A lysine at the end of a helix, held by neighbouring aspartates of an antibody, marks our site on 40S ribosomal protein S19 from Euryarchaeota. Every structure here is computed, and every binding outcome is inferred from those models rather than measured.

The target: MQKRQIDIVKNHILRRFLNKTMIGMNYVNRQNIHVKKIGGDIVQKAIDELIKDGFLETHHKDCISINPRMLKSIGEHLEKS

The starting antibody Fv: VH: EVQLVQSGAEVKKPGSSVKVSCKASGGTFSDYLISWVRQAPGQGLEWMGGIDPYDGNTNYAQKFQGRVTITADESTSTAYMELSSLRSEDTAVYYCARSQPITFGFGSWGQGTLVTVSS VL: NFMLTQPHSVSESPGKTVTISCTRSSGSIGSVPVYWYQQRPGSAPTTVIYRNDKRPSGVPDRFSGSIDSSSNSASLTISGLKTEDEADYYCQSIDLSVRSAVFGGGTKLTVL

Predicted structure:
């Protein structure tokens, strides 16, 4: 099964956020998120998709964190990946 | 399949240091945290700290702050734990464990390394 | 900071059912997923339950996990008890505020 490049980036961002405990009120500005060898436009589009999925929540317009109500669902998602 | 293979048992004198290695095979080394957990004879599991191999960021339990150093080498897929100023109460089996993607659950464990501290 | 409290030991006969509790001292047990490990003497721990109630491949379906919000606890239930189930069992959660794993004190299961 082939995965879109953006799906790989989305999963990487989720793992980074979990590893850094960026959950709930522990948020970060989305412009500070960088992924090695991936263009910023793709990173920001991946973030938009994660927000649409409900896995990330927004704070103060440009800040994001993992939605704590979705922790179990995120785990299931990453397991399938 | 993820496997974590640790270095062999060690006998150390009080006041010395020990460095235990943990080589990971399978999976992407930098995607997950590597933690160190110890177990003194007849006792429960005690988390010591962990490292994010992606950027080298570490986090240590307060009890071990200042005595433990955890490092990772992405090129060899190996994590290391060094414990200094050893005392007899540091005699334990030391495990490395790889965290699950969420909430630091440990899906893979090394076989353990016995460190005996005696004079 | 919170603690996870387990009974020190439990025992039961082959074929019966045991439940091992894991009670969280402060904050909600349901705020983060709970994990259960089995440890046989001389061996590394192995996962028998992850994310509250899921079994890894190879773990028999007689192992089950649950969360009870009213008692603020997690439980590991082993039905159809076998002598090979004799081991130490640990629950584990995480303290997100300090990024620290929290283990229960462990429960020795004896199968008589």
């Amino acid at each position: 099964m082939q995965k879109r490049q953006i799906d790989i980036v989305k999963n990487h961002i989720l793992r980074r956020f979990l590893n850094k405990t960026m959950i709930g009120m522990n948020y970060v500005n989305r412009q500070n998120i960088h992924v090695k060898k991936i263009g910023g436009d793709i990173v920001q589009k991946a973030i938009d998709e994660l927000i649409k999925d409900g896995f990330l929540e927004t704070h103060h317009k440009d800040c994001i964190s993992i939605n704590p109500r979705m922790l179990k669902s995120i785990g299931e998602h990453l397991e399938k990946s | 399949e993820v496997q974590l293979v640790q270095s062999g048992a060690e006998v150390k004198k009080p006041g010395s240091s020990v460095k235990v290695s943990c080589k990971a095979s399978g999976g992407t080394f930098s995607d997950y945290l590597i933690s160190w957990v110890r177990q003194a004879p007849g006792q429960g599991l005690e988390w010591m700290g962990g490292i994010d191999p992606y950027d080298g960021n570490t986090n240590y339990a307060q009890k071990f702050q200042g005595r433990v150093t955890i490092t990772a080498d992405e090129s060899t897929s190996t994590a290391y734990m060094e414990l200094s100023s050893l005392r007899s109460e540091d005699t334990a089996v030391y495990y490395c464990a790889r965290s699950q993607p969420i909430t630091f659950g440990f899906g893979s464990w090394g076989q353990g390394t016995l460190v005996t501290v005696s004079s | 900071n919170f603690m996870l409290t387990q009974p020190h030991s439990v025992s039961e006969s082959p074929g019966k059912t045991v439940t091992i509790s894991c009670t969280r001292s402060s904050g909600s047990i349901g705020s983060v997923p709970v994990y259960w490990y089995q440890q046989r003497p001389g061996s590394a721990p192995t996962t028998v339950i992850y994310r509250n109630d899921k079994r890894p491949s190879g773990v028999p379906d007689r192992f089950s996990g649950s969360i009870d919000s009213s008692s603020n606890s997690a439980s590991l239930t082993i039905s159809g008890l076998k002598t090979e189930d004799e081991a130490d069992y640990y629950c584990q959660s995480i303290d997100l505020s300090v990024r620290s794993a929290v283990f229960g004190g462990g429960t020795k299961l004896t199968v008589l």

H: and L: mark the antibody's heavy and light chains, and target residues carry no prefix. Numbering runs sequentially along each chain.

That lysine is K20, and its partners are H:D52 and H:D55. Across the site the charges run the other way, with E76 and E79 meeting L:K54 and L:R51. Each candidate is built from, and compared with, the best design so far, which we call the reference.

How would you rate L:R51E: does it help, hurt, or leave binding alone?

Prediction: It hurts. In CDR-L2, L:R51 lies against G75 and forms a salt bridge with E79. With glutamate there, no reliable pose emerges. The likely cause is that an attraction to E79 becomes a repulsion.

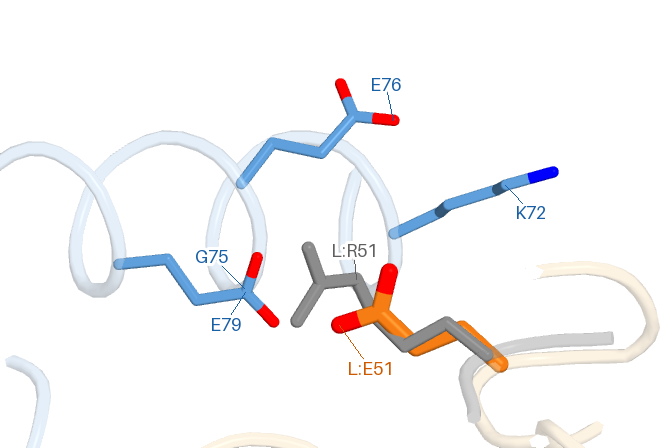
L:R51E beside K72, G75, E76 and E79, with the old side chain gray, the new one orange and target residues blue. These views use one predicted model apiece and draw its polar contacts as dashes; the discussion ignores those that don't recur across predictions.

What affinity change do you expect from H:D55E?

Prediction: A decrease. H:D55, in CDR-H2, pairs with K20, and the variant cannot be placed on the target with confidence. Glutamate keeps the charge but adds a carbon, which suggests that reach or loop geometry matters here.

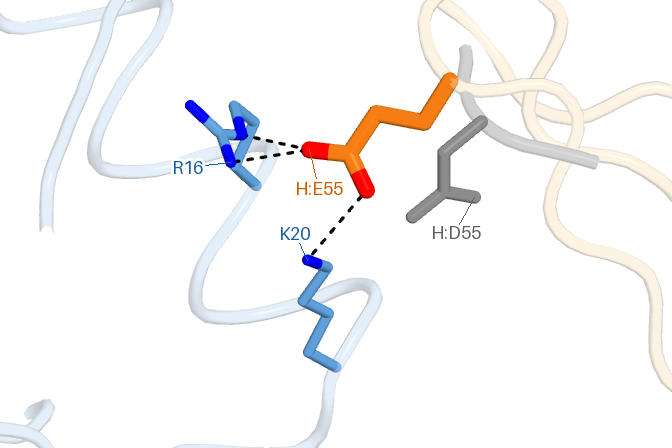
H:D55E with R16 and K20.

What verdict would you give H:Y54G together with L:V32A?

Prediction: Unfavourable; modelled binding goes down. The H:Y54 ring in CDR-H2 rests against H12, R16 and K36, while L:V32 in CDR-L1 only grazes L71. Both mutations remove side-chain surface, and the pose becomes uncertain. The lost ring is the natural suspect, but this pair cannot separate the two.

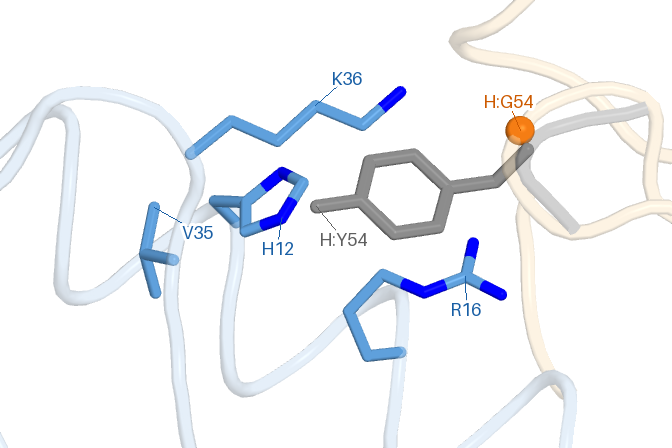
H:Y54G laid onto the earlier design's pose, with H12, R16, V35 and K36.

How does L:I94F stack up against the reference?

Prediction: Ahead of it. L:I94, in CDR-L3, has no consistent contact with the target, whereas the larger phenylalanine reaches T21. Elsewhere, H:T103 settles against L18 and L:L96 lets go of I23. The ring plausibly fills space that isoleucine leaves open. We carry L:I94F forward.

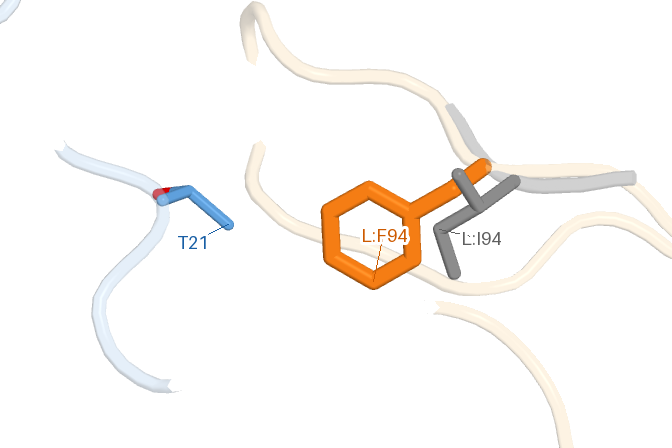
L:I94F with T21.

Does H:D55P combined with L:F94R help, hurt, or make no difference?

Prediction: It hurts badly. The pair removes both the H:D55 salt bridge to K20 and the ring against T21, and no dependable pose remains. Proline also constrains the backbone, and arginine puts a charge where nonpolar packing was. Either could contribute.

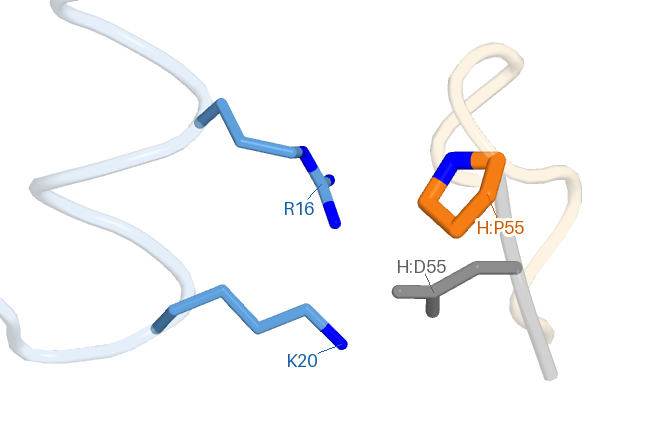
H:D55P with R16 and K20.

What is the expected affinity change for H:Y54R?

Prediction: A decrease. In the current reference, the tyrosine hydrogen-bonds to H12 and lies against H12, R16 and K36. Arginine merely brushes N19, and L:L96 loses T21. A positive side chain is probably unwelcome in this basic patch.

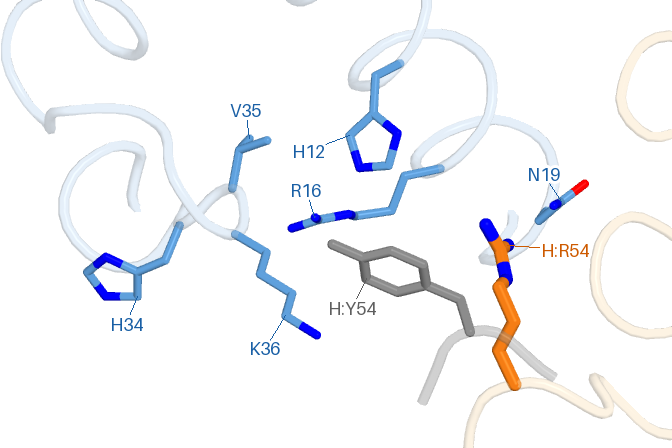
H:Y54R with H12, R16, N19 and K36.

What is your verdict on H:Y54G alone?

Prediction: Unfavourable; computed binding falls. Glycine keeps none of the tyrosine's contacts with H12, R16 and K36. The effect also spreads, as H:T103 leaves L18 and L:L96 leaves T21. In this reference, the ring may help steady the wider interface, or glycine may loosen the loop.

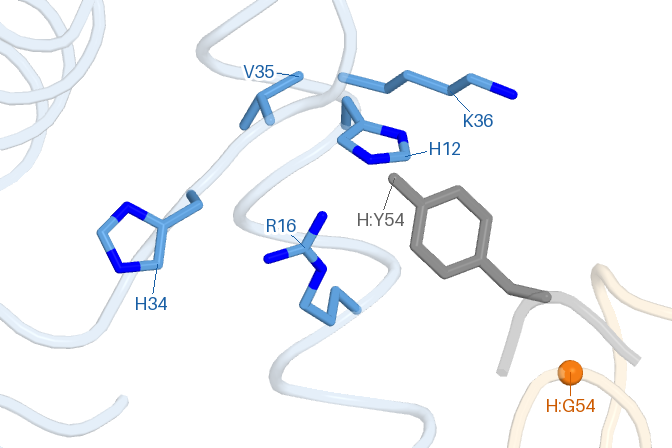
H:Y54G with H12, R16, H34 and K36.

How does L:S31D with L:L96V compare with the reference?

Prediction: Behind it. Position L:31, in CDR-L1, skims L71 as either serine or aspartate. In CDR-L3, L:V96 keeps the leucine's contact with T21 and adds I23. These contacts do not explain the decline, and neither mutation can be singled out.

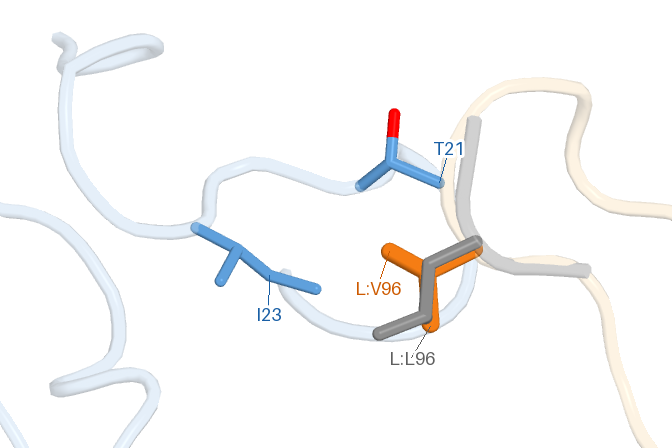
L:L96V with T21 and I23, the old binder laid onto the new pose.

Rate H:Y54L: helpful, harmful, or neutral?

Prediction: Very harmful. Leucine is hydrophobic, but it lacks the tyrosine's flat ring and its hydrogen bond to H12, and the model finds no convincing pose. A branched, nonpolar side chain may fit poorly among H12, R16 and K36.

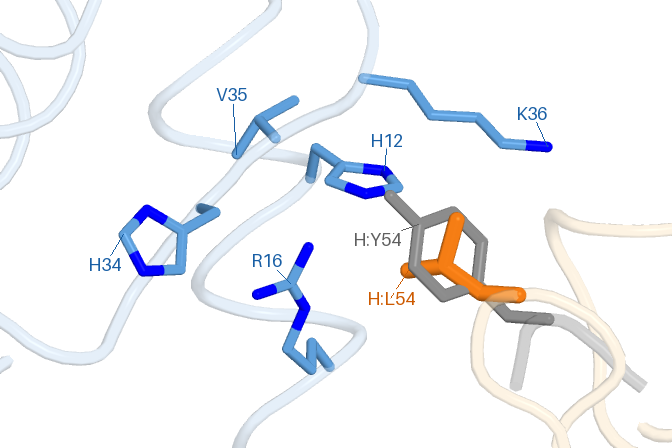
H:Y54L with H12, R16, H34 and K36.

What change in affinity do you expect from H:P101T plus L:V32I?

Prediction: An increase. H:P101, in CDR-H3, makes only glancing contact with R15, L18 and L78, while threonine sits against L78. L:I32 just reaches L71, where valine has no stable contact in this reference. L:R99 gives up its packing against T21. A less constrained loop or a longer side chain could account for the gain, so neither takes sole credit. Both enter the reference.

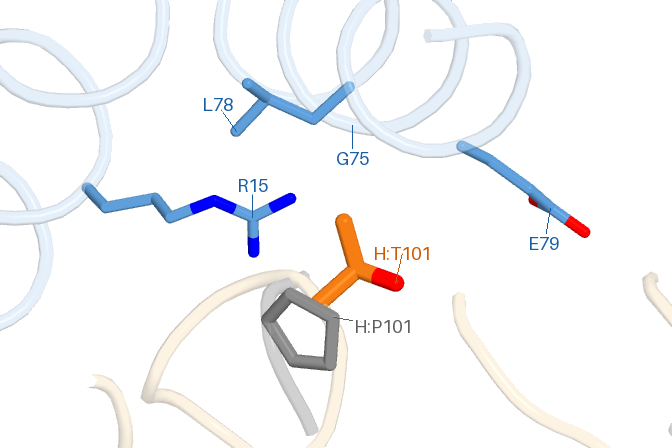
H:P101T with R15, G75, L78 and E79.

What verdict goes to H:F104I with L:R51K?

Prediction: Unfavourable; modelled binding drops. In CDR-H3, H:F104 covers I23 and L71, but isoleucine lies against G75, L78 and E79 instead. L:K51 retains the E79 salt bridge and hydrogen-bonds to the G75 backbone. H:D31 gains R15, and H:D52 trades its K20 bridge for a hydrogen bond to N19. Meanwhile L:Y50 loses its hydrogen bond to E79, and L:F94 leaves T21. The new polar contacts may not repay the displaced aromatic packing, though we cannot apportion the loss.

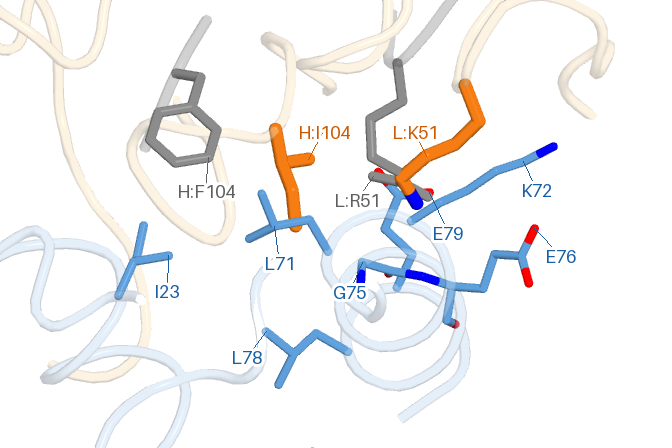
L:R51K and H:F104I with I23, L71, G75, L78 and E79.

Where does H:D52G stand against the reference?

Prediction: Far behind it. This CDR-H2 aspartate bridges to R16 and K20, and glycine holds neither. H:Y54 also slips off R16, and both H:L33 and L:R99 lose contacts with N19, although L:R51 gains E76. The carboxylate appears to anchor this part of the interface.

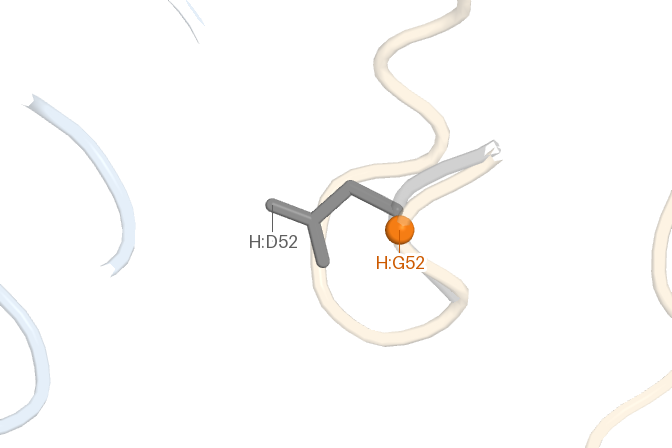
H:D52G, with the old binder laid onto the new pose.

Does H:Y54S help, hurt, or come out neutral?

Prediction: Neutral. The tyrosine now touches H12 and R16, without its earlier hydrogen bond or K36 contact. Serine makes no lasting contact, and H:D52 loses its bridge to R16, so the contacts do not explain the tie. Perhaps the ring matters less in this reference, or a small polar residue is tolerated where glycine, leucine and arginine are not. The reference keeps tyrosine.

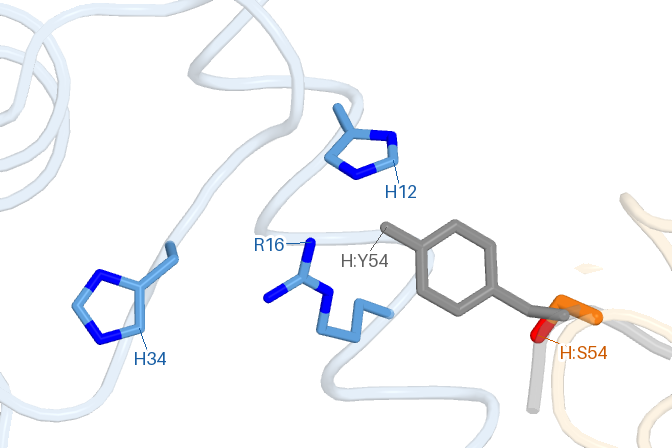
H:Y54S with H12, R16 and H34.

What affinity change would you expect for H:N57L with L:L96H?

Prediction: A decrease. In CDR-H2, leucine presses against K20, which the asparagine hardly reaches, and L:H96 still meets T21. But the whole pose shifts. H:D31 gains R15 and H:D52 exchanges K20 for N19, while H:L33 loses N19 and H:F104 loses I23. The cost may lie in that rearrangement, which either mutation could drive.

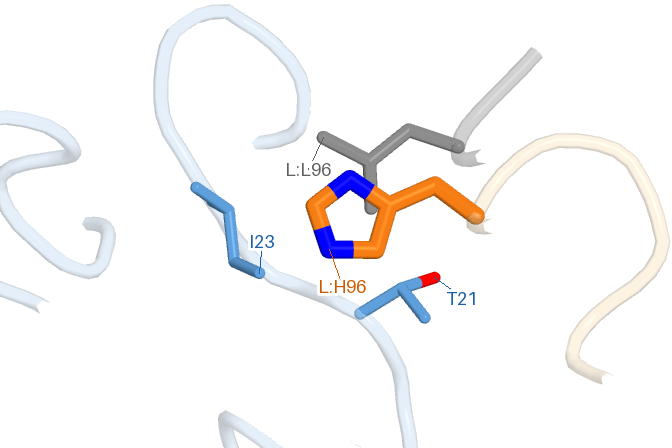
L:L96H with T21 and I23.

What verdict would you give H:T103V?

Prediction: Strongly favourable; computed binding rises a great deal. This CDR-H3 position rests on L18 before and after. Valine has nearly the shape of threonine, with a methyl in place of the hydroxyl, so it probably avoids burying a polar group against leucine. H:D31 gains packing, a salt bridge and a backbone hydrogen bond with R15, although it also engages R15 in candidates that fall behind. The H:D52 bridge to K20, the H:F104 contact with I23 and the L:R99 hydrogen bond to N19 are lost. We keep H:T103V.

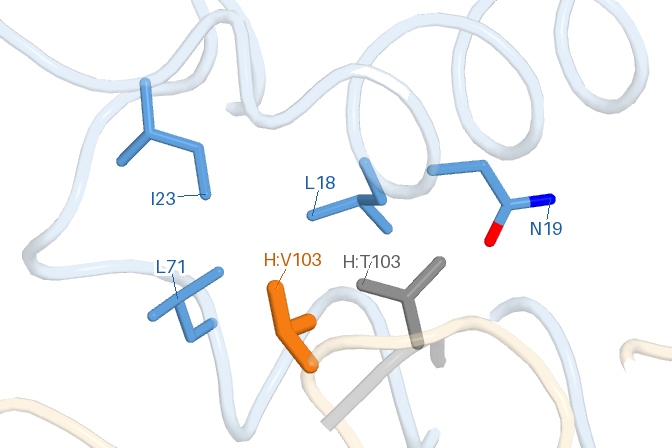
H:T103V with L18, N19, I23 and L71.

The best design overall carries L:I94F, L:V32I, H:P101T and H:T103V. It is predicted to bind far better than the start, with a confidently modelled interface.

Its sequence: VH: EVQLVQSGAEVKKPGSSVKVSCKASGGTFSDYLISWVRQAPGQGLEWMGGIDPYDGNTNYAQKFQGRVTITADESTSTAYMELSSLRSEDTAVYYCARSQTIVFGFGSWGQGTLVTVSS VL: NFMLTQPHSVSESPGKTVTISCTRSSGSIGSIPVYWYQQRPGSAPTTVIYRNDKRPSGVPDRFSGSIDSSSNSASLTISGLKTEDEADYYCQSFDLSVRSAVFGGGTKLTVL

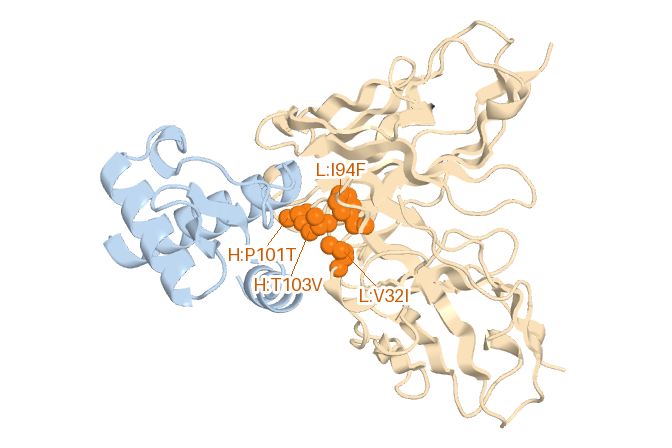
The final complex, with the target pale blue, the binder pale orange and side chains that differ from the start as orange spheres.

So what does this target want from a binder? The predictions favour acidic side chains facing its basic helix: H:D31 at R15, H:D52 at R16 and H:D55 at K20. On the other helix, they favour L:R51 and L:Y50 at E79, L:K54 at E76 and L:D53 at K72, though most of those light-chain pairings are untested by mutation.

Alongside these charges, the models favour nonpolar packing, with H:V103 on L18, H:F104 on L18, L71 and G75, L:F94 on T21, and L:L96 on T21 and I23. H:T101, which ends up against R15, L18 and N19, is supported only in combination with L:I32. Tyrosine suits H:54, with serine level in the one setting where it is tried.

The predictions argue against reversing the charge at L:51, removing the aspartate at H:52, lengthening the one at H:55, and putting glycine, leucine or arginine at H:54. Against L18, they prefer a small hydrophobic side chain to one bearing a hydroxyl.